Substitutions in an antibody Fv designed against the recombination regulator RecX

The surface covered by the binder was a largely helical face of RecX, a recombination regulator from Betaproteobacteria, and it drew on residues from several separate stretches of the chain. The binder was an antibody Fv, and each mutant was made from the current lead and compared with it. All structures described here, and all gains, losses and neutral effects, were estimated by computation and were not measured.

The target sequence was: MSALRDKLLNLLARREYSRAELWQRLVRETTGEVEQQQLAALLDDYQARGWLSDRRFAQAWVNSHLRRHGSLRLRQDLAQRGVSREDIAEALAELPDELSRAREVWQRKFGQLPQDQKEYAKQMRFLASRGFAFDIAQQVLKPPRE

The starting design was: VH: DVQLQESGPSLVKPSQTLSLTCSVTGDSITSGFWSWIRKFPGNRLEYMGYVLDIDGGEYNPSLKSRISITRDTSKNQYYLDLNSVTTEDTATYYCANSSYFYWGQGTLVTVSA VL: DIVLTQSPATLSVTPGNSVSLSCRASQSVDDELHWYQQKSHESPRLLIKFASTLESGIPSRFSGSGSGTDFTLSINSVETEDFGMYFCQQDDDWPLTFGGGTKLEIK

Predicted starting complex, target first:
């Protein structure tokens, strides 16, 4: 347990983690069910003290990825790391305009609007895979006339 | 939680049309890239084609006269039709969403007399 | 068509050791290169997208590098569940294509 506690403190000193991330990383070093229960209690204690926070983890994640990924990707990433729907929604509520972020990502990668169906599909695949919604990607690639 | 599930025959005779259905839950097929991919014996993977919104999409040139990918948004399903099959079309067929990298579990289709 | 050449075709490794798998494209695909793992009787599982972005839920012992024509998947300290087939896939030009695969097996 003291080795697990030291490792936990070292990880948290470097960056924010979700509870689920720490569980996944540390549970492999436990032996048996008793030690796993002790790890769970340790994580609960750190949450109660505010040293471990899914809310802070979600904000840090969004801040470090918002220039490369759309909201759908950010939501998926946070959910897979065990962040609650409420904390995800809160973290995403502060995002800058989604269309503006999509245009910035598009500008860095392509910079030229698609000239045929083949290029349109390629650029759509890229924006969608970065987590931008279809309607947002569509506005980037086929901007409406005035 | 998105899931894709292939369904259709496991055995088809040469010269017939292979028809498969992909049932999608957890997301709408009205937008995005909805694809068919197959894996031959010997572990070779082939991207067969996709549909995008409206009737937009692309088919692999190796299949383009034989393949059709269509969808029914009211059932949230999309389909593969591969005409005039031969034993060389024996493969495991996967439906997939290529934008978000979701895959179905795959269905083995054997083409045999 | 863009041809992806994977090497080696088979790689035998003792669990705990590290390995690198190669994927070489016949023309530049920029960073539009993805890595999949496939175990027997399972669907392909995405590991790395866009050459180096680790997919959610994939262990950090997996990493990807490269751009243009030369790409590498690295597995640090291979575990027994890592054995199976590995495929690269390019998403730069139509038709989208896969490499021939590398089989990772226990030594």

Binder residues carry the prefix H: for the heavy chain or L: for the light chain, and residues without a prefix belong to RecX. Numbering is sequential along each chain and follows no antibody scheme. The starting design could not be placed on RecX with confidence.

The first mutant combined H:phenylalanine 33 to proline, in CDR-H1, with L:aspartate 92 to serine, in CDR-L3, and was disfavored by the calculation. Neither it nor its parent had a reliable binding mode, so no contact could explain the result. The starting design remained the current lead.

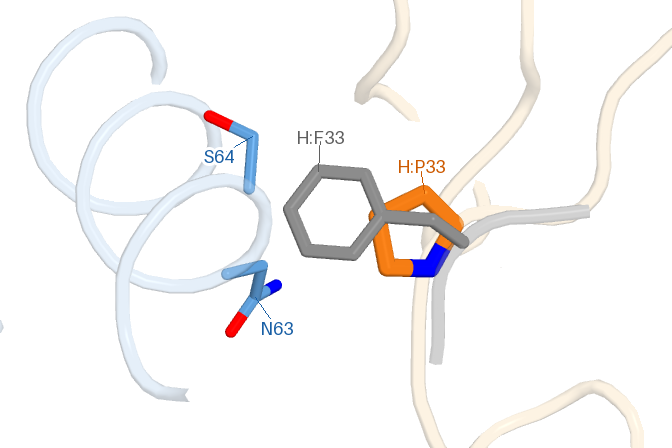
H:phenylalanine 33 to proline near Asn63 and Ser64, with the old binder laid onto the new pose and, as in all close-ups, the old side chain gray, the new one orange and target residues blue. Only one of the repeated predictions is pictured each time, with dashes for its possible hydrogen bonds; the description keeps to bonds found in a majority of the models.

Changing L:serine 56 to glycine, in CDR-L2, was predicted to be beneficial. The Fv now took up a defined position, with the backbone of L:Gly56 hydrogen-bonded to Gln80. Glycine has no side chain and reaches conformations that are difficult for other residues, which may have let the loop lie close to this helix. The mutant became the current lead.

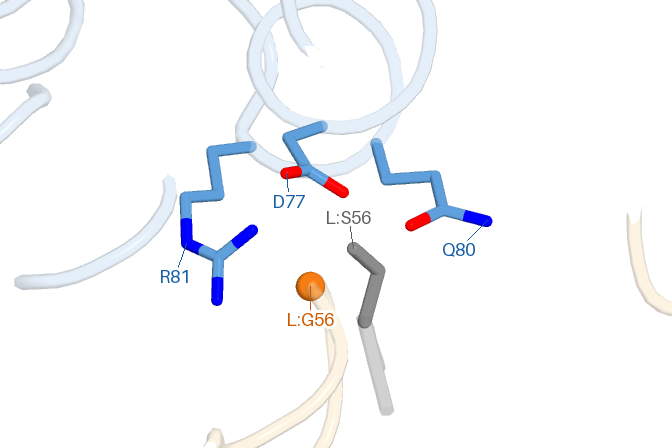
L:serine 56 to glycine, beside Asp77, Gln80 and Arg81.

With H:leucine 52 to methionine in CDR-H2 and H:serine 99 to glutamine in CDR-H3, the modelled interface improved. H:Leu52 had rested against Met124 and Phe134, whereas the longer, more flexible methionine reached Tyr120, Ala121 and Phe134. H:Gln99 kept the serine's contact with Ala128 and added a hydrogen bond to its backbone. Nearby, H:Phe33 met Ala128, and H:Tyr50 gained both packing and a hydrogen bond with Arg125. The heavy chain appeared better seated along this helix, although neither substitution could be credited separately. Both were carried forward.

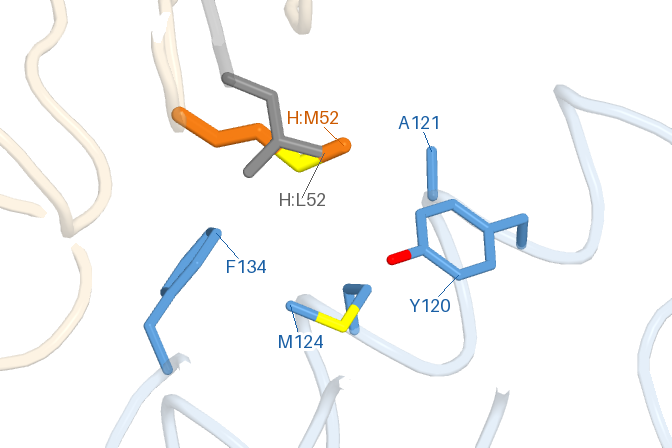
H:leucine 52 to methionine, among Tyr120, Ala121, Met124 and Phe134.

The pairing of H:glycine 32 to methionine, in CDR-H1, with L:glutamate 55 to glutamine, in CDR-L2, ranked worse. The glycine had only grazed Phe134, while methionine lay against Met124, Ala128 and Phe134. H:Ile54 also gained contact with Phe134, but H:Ser31 and H:Phe33 lost theirs, and H:Met52 left Tyr120. L:Gln55 preserved the hydrogen bond to Gln80 while removing a negative charge near Asp77. Each substitution looked reasonable locally, so the disturbed packing around them offered only a tentative explanation. Neither was kept.

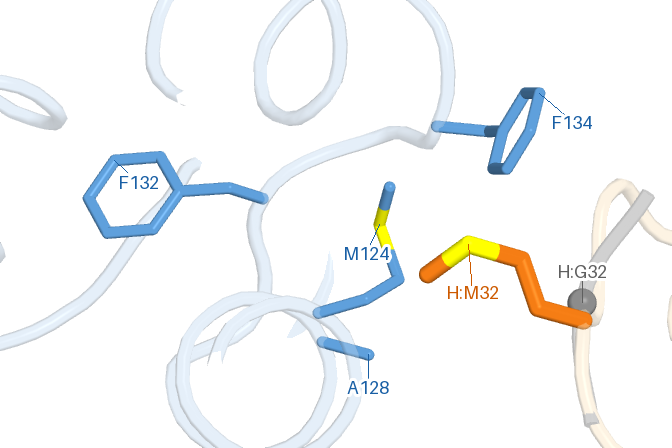
H:glycine 32 to methionine, with Met124, Ala128, Phe132 and Phe134.

A change of L:glycine 56 to glutamine produced a large predicted loss. In the current lead the glycine lightly touched Gln80 and Arg81; glutamine brushed only Gln80, and the Fv shifted. New hydrogen bonds joined L:Lys49 to Gln76 and the L:Leu54 backbone to Gln80, but H:Gln99 lost its bond to Ala128 and L:Glu32 came away from Phe126. Such distant effects suggested that the loop could not accept this side chain without moving the whole binder. Glycine was retained.

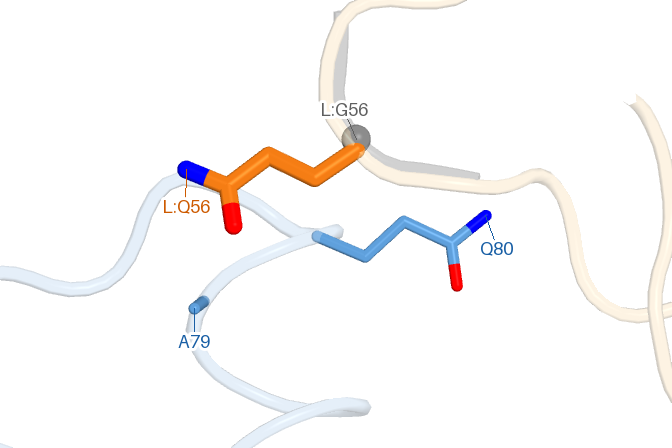
L:glycine 56 to glutamine near Ala79 and Gln80, with the old binder laid onto the new pose.

In CDR-H1, H:serine 31 to threonine was predicted to be neutral. Both small hydroxyl residues sat against Phe134, and the extra methyl group found no new partner. The current lead was unchanged.

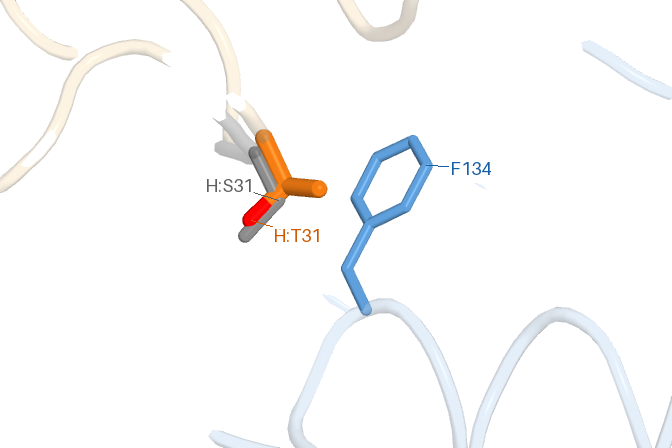
H:serine 31 to threonine, next to Phe134.

The mutant carrying H:glutamate 58 to proline, in CDR-H2, and L:aspartate 93 to glutamine, in CDR-L3, ranked far worse. It could no longer be positioned reliably and was discarded. H:Glu58 had contacted Ala121 and formed a salt bridge with Arg125, which L:Asp93 approached only marginally. Removing two acids near this arginine may have been costly, and proline may also have distorted the backbone, but these effects could not be separated.

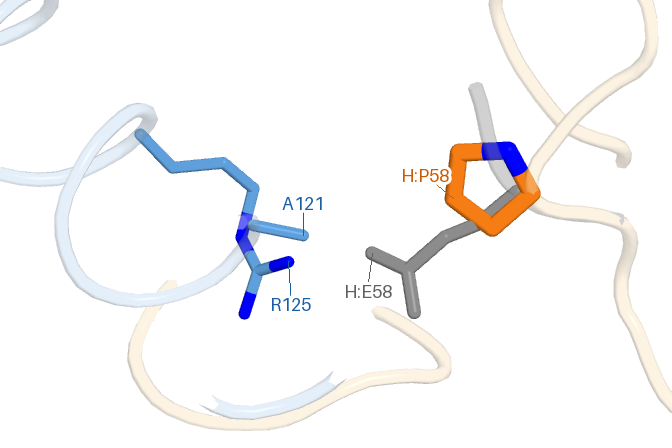
H:glutamate 58 to proline near Ala121 and Arg125, with the mutant laid onto the earlier design's pose.

Together, H:serine 31 to phenylalanine and H:aspartate 53 to leucine, the latter in CDR-H2, were predicted to be deleterious. Both positions contacted Phe134 before and after, so the more hydrophobic side chains acquired no additional partner. H:Met52 exchanged Tyr120 for Met124, while H:Phe33 lost Met124 and L:Phe50 lost Ser129. The added bulk seemed to rearrange the packing without extending it, and the pair was set aside.

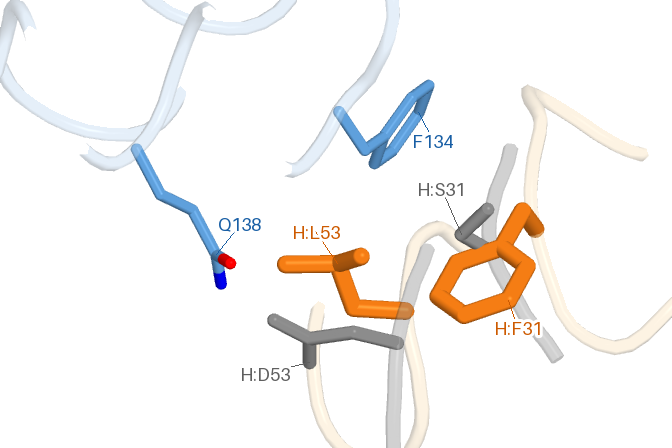
H:aspartate 53 to leucine and H:serine 31 to phenylalanine, with Phe134 and Gln138.

Combining L:lysine 49 to histidine, in the framework, with L:glutamate 55 to serine left the ranking about the same. L:Lys49 had formed a salt bridge with Asp77 while lying against the similarly charged Arg73, and L:Glu55 had bonded to Gln80 while sitting near the acidic Asp77. Their shorter replacements made only glancing contacts, so lost attraction and relieved repulsion may have roughly cancelled. New packing elsewhere, including H:Phe101 against Arg73, may also have compensated. The current lead stood.

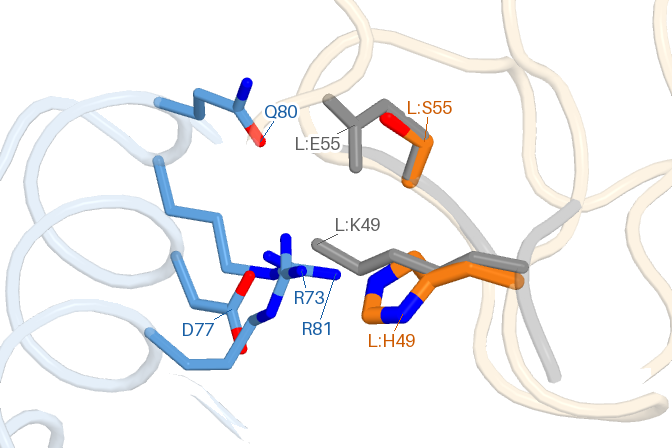
L:lysine 49 to histidine and L:glutamate 55 to serine, with Arg73, Asp77, Gln80 and Arg81.

A mutant with H:methionine 52 to valine and L:glycine 56 to asparagine was strongly disfavored by the calculation. No dependable binding mode remained, and it was not pursued. The short, branched valine was unlikely to span Tyr120, Ala121 and Phe134 as methionine had, and asparagine again placed a side chain where glycine had approached Gln80 and Arg81. Either or both could have been responsible.

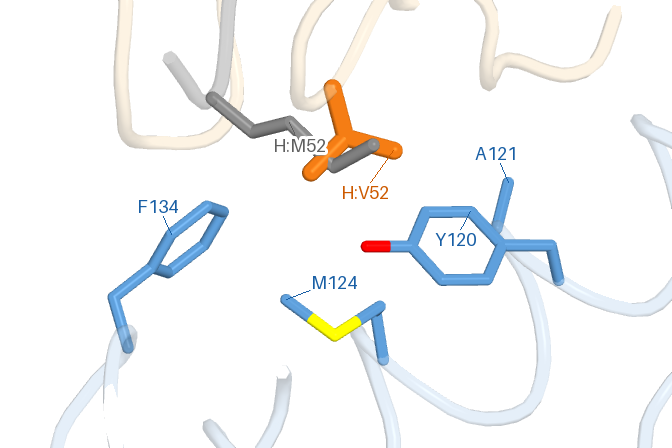
H:methionine 52 to valine, with Tyr120, Ala121, Met124 and Phe134.

When L:lysine 49 to tyrosine accompanied L:glycine 56 to aspartate, the modelled interface deteriorated sharply. The tyrosine traded Arg73 and Asp77 for packing and a hydrogen bond with His69. The aspartate contacted Trp61 and engaged Arg81 through a salt bridge and a backbone hydrogen bond. However, the Fv moved: L:Asp31 left Arg130 and joined L:Glu32 in pairing with Lys109, and H:Tyr50 lost its bond to Arg125. The new local contacts apparently did not repay the wider displacement, and both substitutions were dropped.

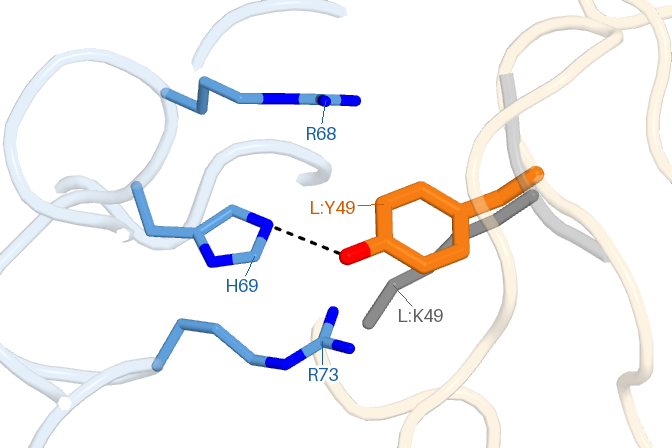
L:lysine 49 to tyrosine near Arg68, His69 and Arg73, with the old binder laid onto the new pose.

Lengthening H:aspartate 53 to glutamate gave neither a predicted gain nor a loss. Packing against Phe134 gave way to slight contact with Phe134 and Gln138, which suggested that little depended on the exact fit of this acid. Aspartate stayed in place.

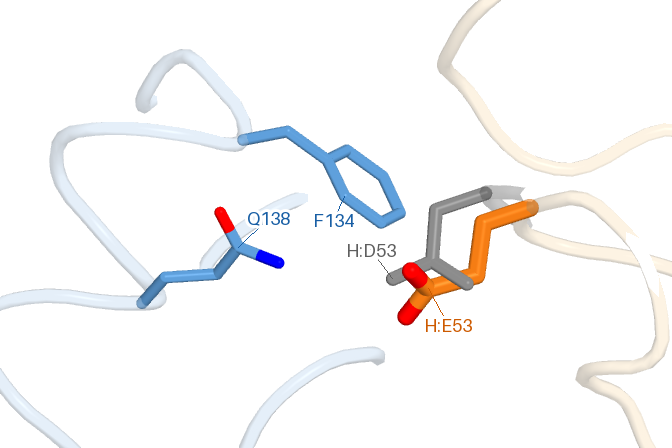
H:aspartate 53 to glutamate, beside Phe134 and Gln138.

The substitution of H:glycine 32 to tyrosine ranked level with the current lead. The ring reached Leu72, but H:Ser31 lost contact with Phe134 and L:Pro59 with Arg28. The position could therefore accommodate a large residue, perhaps by trading one contact for others. Tyrosine was not adopted.

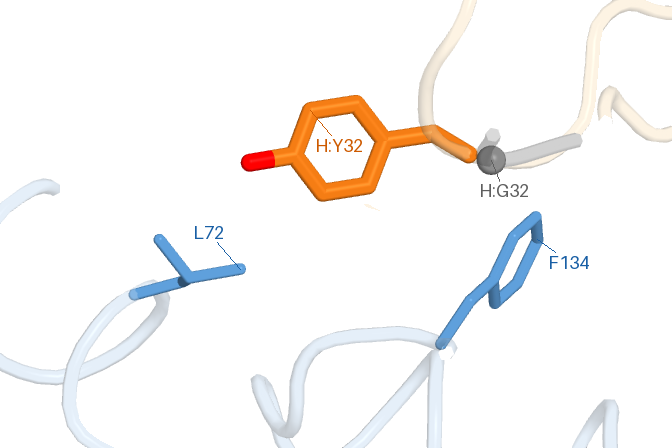
H:glycine 32 to tyrosine, with Leu72 and Phe134.

At the adjacent position, H:phenylalanine 33 to isoleucine was favored by the calculation. The ring had touched Met124, Arg125, Ala128 and Phe134, whereas isoleucine lay against Arg125, Ala128 and Ser129. H:Met52 left Tyr120 and settled onto Met124 and Arg125, H:Tyr50 moved its hydrogen bond from Arg125 to the Ala121 backbone, and H:Ser31 drew back from Phe134. A smaller hydrophobic residue plausibly gave its neighbors room to fit the helix. This mutant became the current lead.

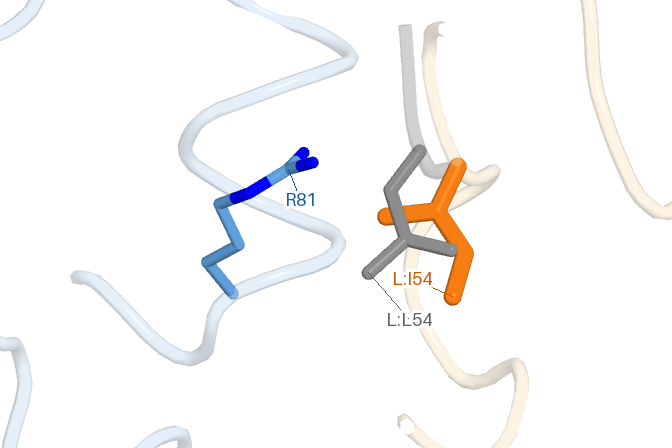
L:leucine 54 to isoleucine, beside Arg81.



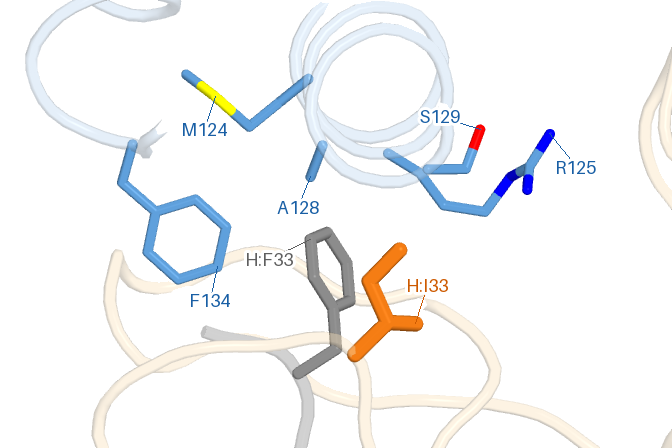
H:phenylalanine 33 to isoleucine, among Met124, Arg125, Ala128, Ser129 and Phe134.

Immediately before that mutant, and from the same parent, L:leucine 54 to isoleucine in CDR-L2 had been predicted to be neutral and was not kept. Both residues bonded to Arg81 through the backbone, an interaction that an exchange of side-chain isomers would be expected to preserve.

The next mutant joined H:isoleucine 29 to valine, L:serine 52 to aspartate, L:threonine 53 to glutamate and L:aspartate 93 to glutamate, and yielded a predicted gain. In CDR-L2, L:Ser52 had lacked a steady partner and L:Thr53 had rested on Trp61. Both new acids formed salt bridges with Arg68, and L:Glu53 also packed against and hydrogen-bonded to His69, although it lay near Asp77. L:Glu93 maintained the aspartate's salt bridge with Lys122, while H:Val29, like the isoleucine, made no lasting contact. H:Tyr50 and H:Glu58 regained their polar interactions with Arg125, and H:Ile33 left Ser129. Charge pairing around Arg68 was the likeliest explanation, though no substitution was tested alone. All four were carried forward.

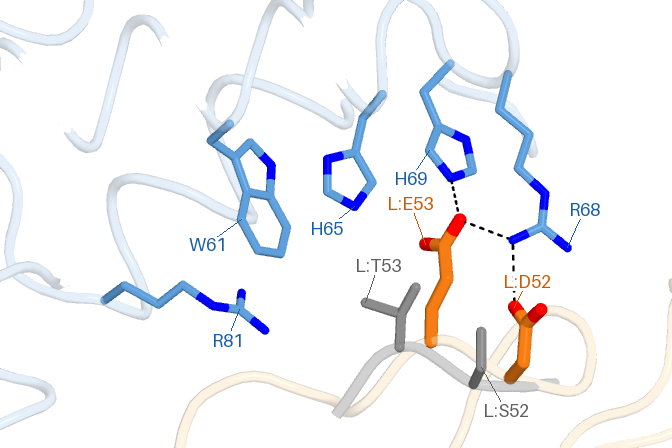
L:threonine 53 to glutamate and L:serine 52 to aspartate, with Trp61, His65, Arg68, His69 and Arg81.

Introducing H:serine 31 to leucine with L:glutamate 53 to lysine was predicted to be strongly deleterious. Leucine made fuller contact with Phe134, but lysine gave up the glutamate's interactions with Arg68 and His69 and set a positive charge beside the arginine. Arg68 also lost its salt bridge with L:Asp52 and its hydrogen bond with the L:Phe50 backbone, and L:Asp92 parted from Lys109. The charge reversal was the more probable cause, although a contribution from leucine could not be excluded. The current lead was retained.

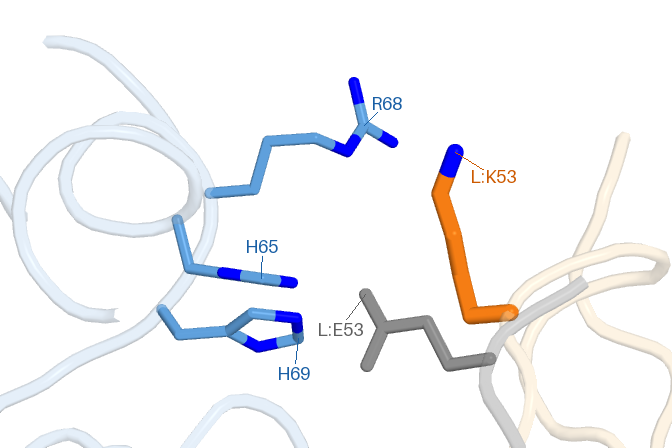
L:glutamate 53 to lysine, with His65, Arg68 and His69.

The best design overall ranked far better than the start and had a confidently modelled interface. It had acquired H:Val29, H:Ile33, H:Met52, H:Gln99, L:Asp52, L:Glu53, L:Gly56 and L:Glu93.

Its sequence was: VH: DVQLQESGPSLVKPSQTLSLTCSVTGDSVTSGIWSWIRKFPGNRLEYMGYVMDIDGGEYNPSLKSRISITRDTSKNQYYLDLNSVTTEDTATYYCANSQYFYWGQGTLVTVSA VL: DIVLTQSPATLSVTPGNSVSLSCRASQSVDDELHWYQQKSHESPRLLIKFADELEGGIPSRFSGSGSGTDFTLSINSVETEDFGMYFCQQDDEWPLTFGGGTKLEIK

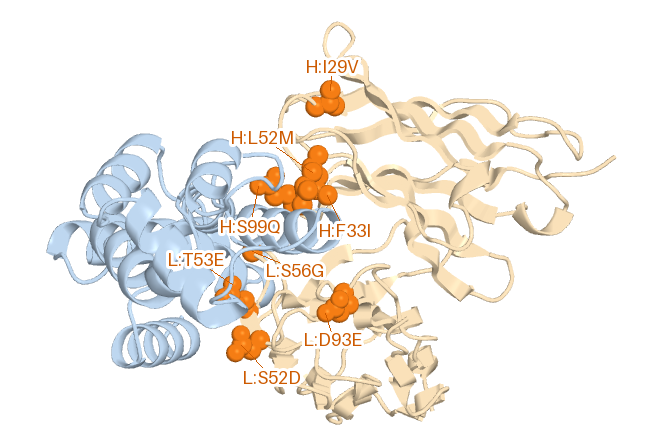
The whole final complex, with RecX pale blue, the binder pale orange and the side chains that differ from the start as orange spheres.

Taken together, the predictions favored a heavy chain offering moderately sized hydrophobic residues, H:Ile33 and H:Met52, to the patch formed by Ala121, Met124, Arg125, Ala128 and Phe134. Polar residues framed this packing, with H:Tyr50 and H:Glu58 holding Arg125 and H:Gln99 reaching the Ala128 backbone. The aromatic H:Tyr100, H:Phe101 and H:Tyr102 covered Leu72, Arg73 and Gln76, although they were never varied.

From the light chain, the predictions favored acids facing the basic residues of RecX: L:Asp52 and L:Glu53 at Arg68, L:Asp31 and L:Glu32 at Arg130, L:Asp30 and L:Asp92 at Lys109, and L:Glu93 at Lys122. Beside Gln80 and Arg81 they favored backbone contacts and the absence of a side chain at L:Gly56, since every mutant that replaced this glycine ranked far worse. On the less direct evidence of paired substitutions, they disfavored a positive charge beside Arg68, proline in place of H:Phe33 or H:Glu58, valine in place of H:Met52, and added hydrophobic bulk around Phe134.